User: The target is a bacterial YjdM C-terminal domain-containing protein: MWKDAHGNVLQDGDTVTLIKDLKVKGSSSVLKVGTKVKNIRLVEGDHDIDCRIDGFGSMQLKSEFVKKV

The starting nanobody, numbered sequentially like the target, is: QVQLVESGGGLVQAGGSLRLSCAASGRPVSTIDMAWFRQAPGKEREFVAAVLRSGITQYADSVKGRFTISRDNAKNTVFLQMNSLKPEDTAVYYCAADVKRSSVFDPGNFDYWGQGTQVTVSS

Reply: All structures and binding effects here are computed predictions, not measurements.

User: Would Ser103→Trp with Asp106→Val hurt how this binder sticks?

Reply: Yes, it's predicted to hurt badly. Ser103 pairs backbones with target Lys25 and Gln60, while Asp106 forms a salt bridge with target Lys20. The variant cannot be placed reliably; crowding or the lost charge could be responsible.

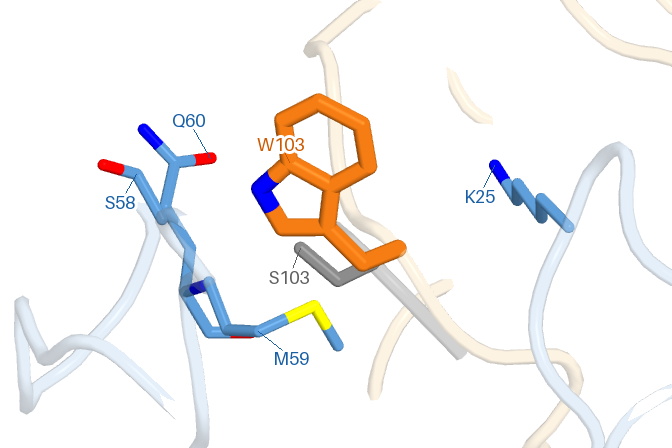
Ser103→Trp, with the old side chain gray, the new one orange, and target Lys25, Met59 and Gln60 blue. In every panel, a dashed line is a polar contact in that particular model; only those that persist from model to model count as bonds in the text.

User: Suppose Val104→Tyr and Gly108→Ser are introduced. What happens?

Reply: Probably little change in predicted binding. Tyrosine keeps valine's hydrophobic contacts with target Leu22, Leu61 and Phe65 and reaches Leu31, Met59 and Gln60. Binder Ser103 loses its backbone pairing with that glutamine, perhaps offsetting the gain. Ser108 retains a backbone hydrogen bond to target Lys62.

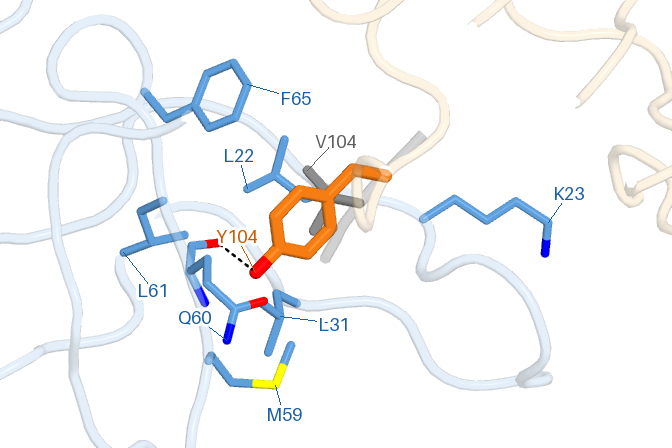
Val104→Tyr among target Leu22, Leu31, Leu61 and Phe65.

User: Does Asp98→Tyr with Phe105→Tyr weaken or strengthen binding?

Reply: It weakens predicted binding, and the pose becomes uncertain. Asp98's salt bridge to target Lys25 is removed, and the ring lying against target Lys23, Val24 and Lys25 gains a hydroxyl. Either could matter.

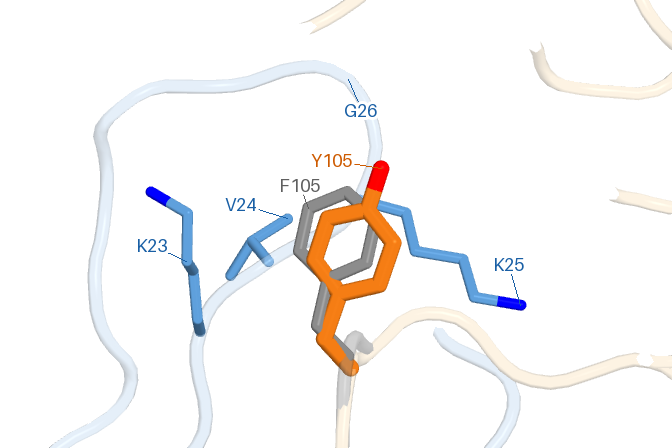
Phe105→Tyr beside target Lys23 through Gly26.

User: Does Leu52→Asn with Phe105→Gly reduce affinity?

Reply: Yes, computed affinity falls sharply, with no dependable pose. Both original side chains rest against target Lys25, so the loss may reflect less nonpolar cover for its hydrocarbon stem, or a floppier loop.

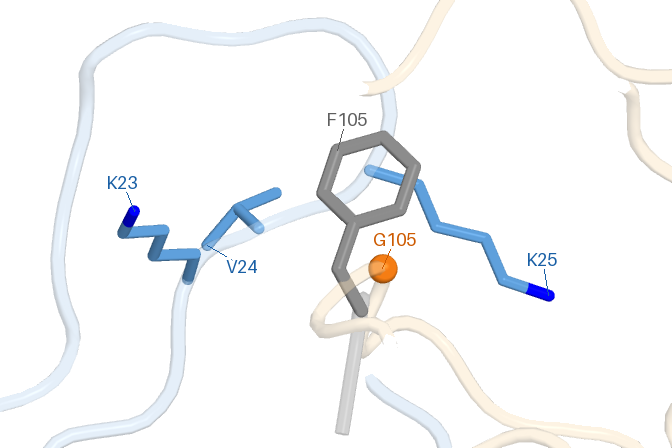
Phe105→Gly beside target Lys23, Val24 and Lys25.

User: Is the interaction likely to be reinforced by Phe105→Ile alone?

Reply: Yes, the predicted gain is large, making this the best design so far. Isoleucine keeps the backbone pairing with target Lys23 and contact with Lys23 and Lys25. A smaller aliphatic group may fit better there, though no new contact explains the gain.

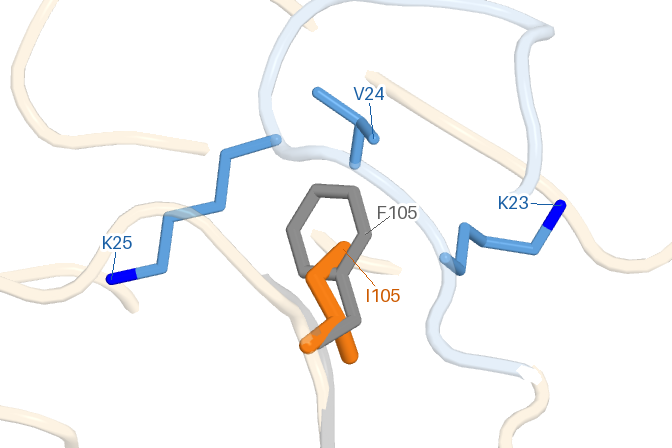
Phe105→Ile beside target Lys23, Val24 and Lys25.

User: Is adding Lys100→Phe and Ser102→Asn predicted to strengthen or weaken binding?

Reply: Neither; predicted binding stays about the same, so the pair is dropped. Phe100 still touches target Asp46 while removing a positive charge near target Lys62. Asn102 keeps the backbone hydrogen bond to target Lys25.

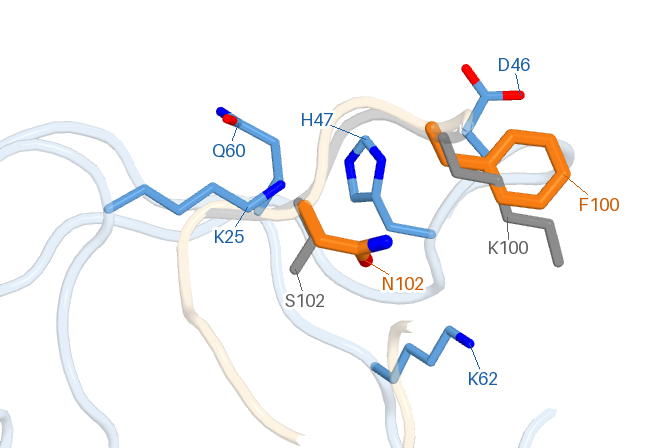
Lys100→Phe and Ser102→Asn near target Lys25, Asp46 and Lys62.

User: Would Val104→His hurt binding?

Reply: Yes, it's predicted to hurt greatly. Valine nestles among target Leu22, Leu61 and Phe65. A polar ring may suit that hydrophobic patch poorly, although its placement is unresolved.

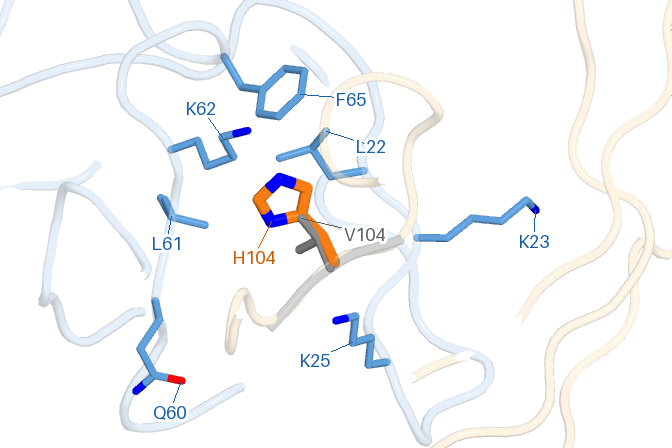
Val104→His among target Leu22, Leu61 and Phe65.

User: What would happen with Val104→Ala and Asn109→Pro?

Reply: Binding is expected to weaken severely, and no trustworthy pose emerges. Alanine probably underfills the same patch, while proline replaces a residue touching target Phe65 and may distort CDR3.

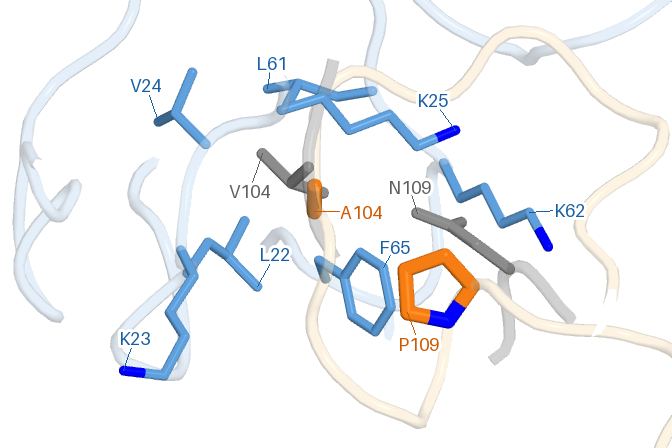
Val104→Ala and Asn109→Pro near target Leu22, Leu61 and Phe65.

User: Does Ile105→Leu with Gly108→Ala weaken or strengthen binding?

Reply: It strengthens predicted binding, and both mutations carry forward. Leucine preserves the contacts with target Lys23 and Lys25. Alanine keeps the backbone bond to target Lys62 and adds contact with Phe65, while binder Ser102 regains a hydrogen bond to target Lys25. Neither mutation can be credited alone.

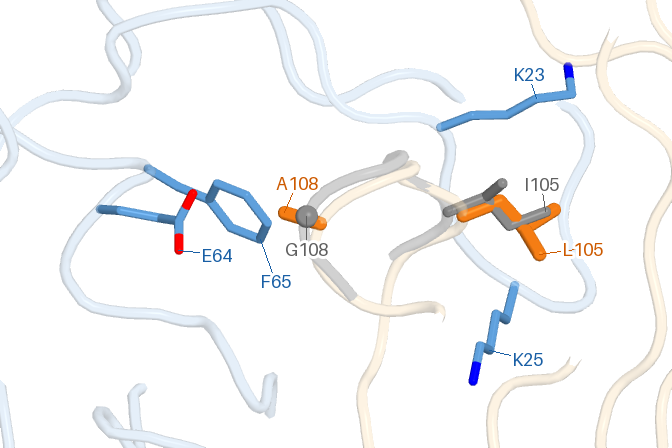
Ile105→Leu and Gly108→Ala near target Lys23, Lys25 and Phe65.

User: Does Val104→Thr with Asn109→Ser reduce affinity?

Reply: No, modelled affinity seems steady, and neither is kept. Threonine retains only target Leu22 among valine's partners, and Ser109 merely grazes target Phe65. Threonine's valine-like shape may help, but the thinner contacts don't explain the tolerance.

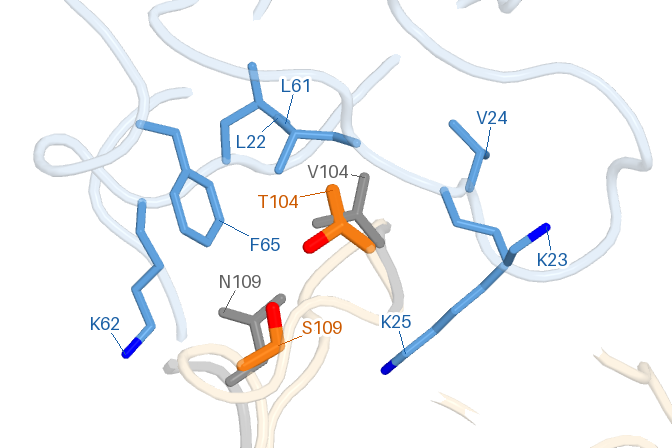
Val104→Thr and Asn109→Ser near target Leu22 and Phe65.

User: Are Leu52→Phe and Ser103→Gln likely to reinforce the interaction?

Reply: No, the prediction leaves it as is, so neither stays. Phe52 still meets target Lys25. Gln103 keeps the backbone pairing with that lysine and loses the one with target Gln60, though it still contacts Met59 and Gln60.

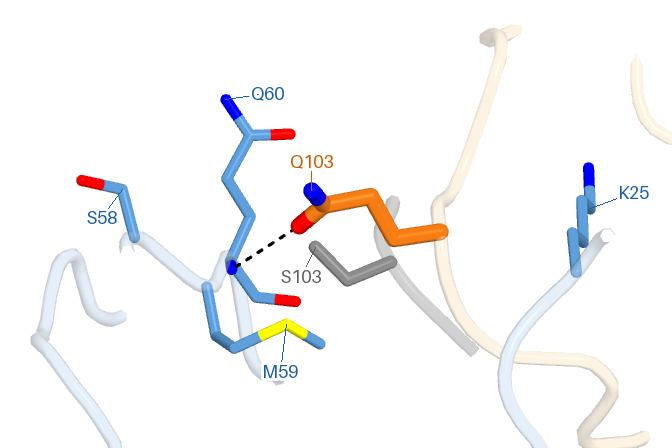
Ser103→Gln beside target Lys25, Met59 and Gln60.

User: Is the variant with Gln58→Asn and Ser102→Asn predicted to bind more or less strongly?

Reply: It's predicted to bind more strongly, becoming the best design so far. In CDR2, the shorter Asn58 keeps hydrogen bonds to the backbone of target Val24, Gly26 and Ser27. Asn102 preserves serine's bonds to target Lys25, and binder Arg101 gains a backbone bond to target Asp46. Asn102's earlier neutral result hints at Asn58 as the cause, but neither mutation is isolated.

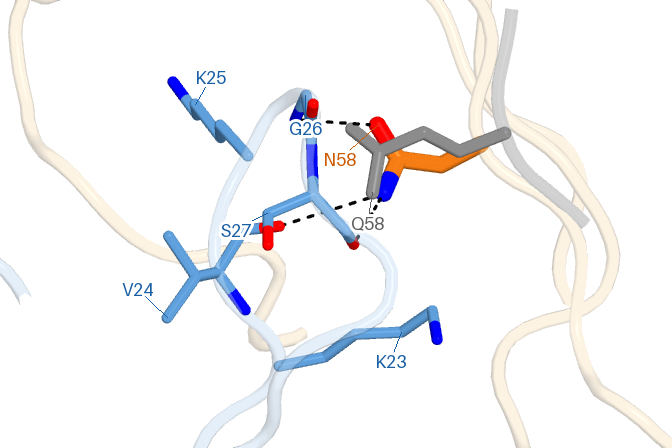
Gln58→Asn beside target Val24, Gly26 and Ser27.

User: Would Leu52→Ile with Ile56→Leu hurt binding?

Reply: No, no real effect is predicted, and both are set aside. Ile52 maintains contact with target Lys25, while Leu56 sits more snugly against target Gly26 without evident benefit.

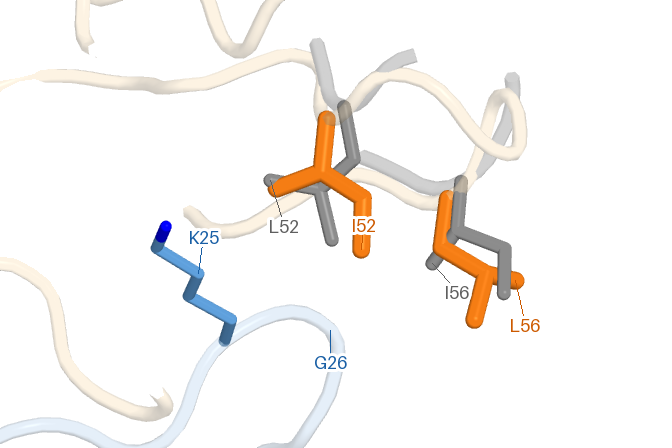
Leu52→Ile and Ile56→Leu beside target Lys25 and Gly26.

User: Suppose Asn58→Asp is introduced?

Reply: Little change is expected, so asparagine stays. Aspartate still bonds to the backbone of target Gly26 and Ser27, trading the Val24 bond for closer contact with Gly26.

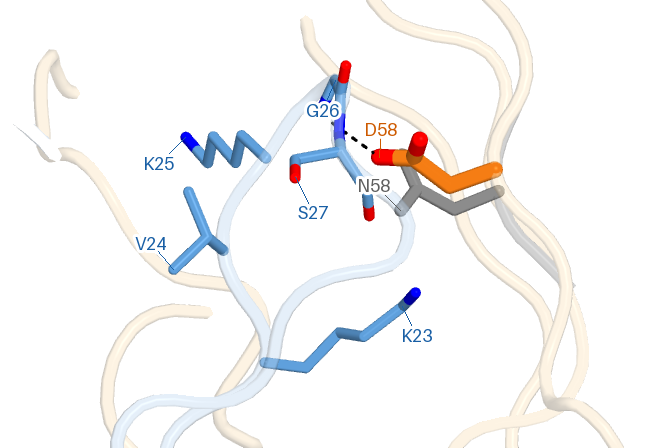
Asn58→Asp beside target Val24, Gly26 and Ser27.

User: Does Asn58→Ser weaken or strengthen binding?

Reply: Neither; predicted binding is steady, and asparagine again stays. Serine loses the hydrogen bonds to that target loop and only brushes its Lys23, suggesting those bonds are dispensable here.

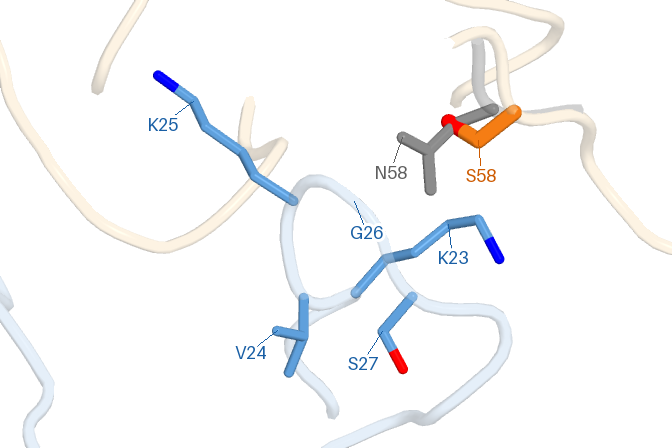
Asn58→Ser beside target Lys23 through Ser27.

User: Does Leu52→Pro with Asp106→His reduce affinity?

Reply: Yes, computed affinity drops steeply. His106 replaces the salt bridge to target Lys20 with a hydrogen bond and loses contact with Leu22. Pro52 still touches target Lys25 but may strain CDR2. Binder Arg101 also loses its backbone bonds to target Asp46 and His47. Either mutation could be responsible.

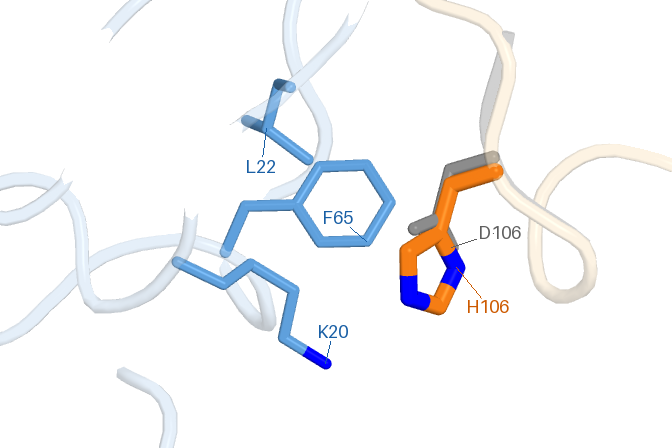
Asp106→His beside target Lys20, Leu22 and Phe65.

User: Which design is best overall?

Reply: The one carrying Gln58→Asn, Ser102→Asn, Phe105→Leu and Gly108→Ala, with a confidently modelled interface and far better predicted binding than the start: QVQLVESGGGLVQAGGSLRLSCAASGRPVSTIDMAWFRQAPGKEREFVAAVLRSGITNYADSVKGRFTISRDNAKNTVFLQMNSLKPEDTAVYYCAADVKRNSVLDPANFDYWGQGTQVTVSS

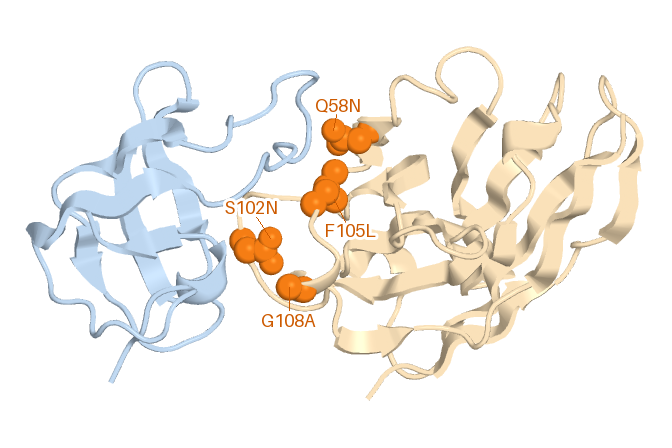
The final complex, with the target pale blue, the binder pale orange and mutated side chains as orange spheres.

User: What does this target want from a binder?

Reply: The predictions favor a CDR3 whose positions 103 and 105 pair backbones with target Lys23, Lys25 and Gln60. Acidic side chains meet the target's lysines: binder Asp33 and Asp98 at Lys25, and binder Asp106 at Lys20.

On the binder, leucine or isoleucine is favored over phenylalanine at 105. Valine at 104 suits the target's hydrophobic patch, with tyrosine and threonine tolerated in paired mutations. Ala108, against target Phe65, and asparagines at 58 and 102 belong to improved pairs, though 58 also accepts aspartate or serine.

The predictions argue against histidine at 104. From paired mutations only, they also caution against replacing Asp98 or Asp106, and against tryptophan at 103, alanine at 104, glycine or tyrosine at 105, asparagine at 52, and proline at 52 or 109.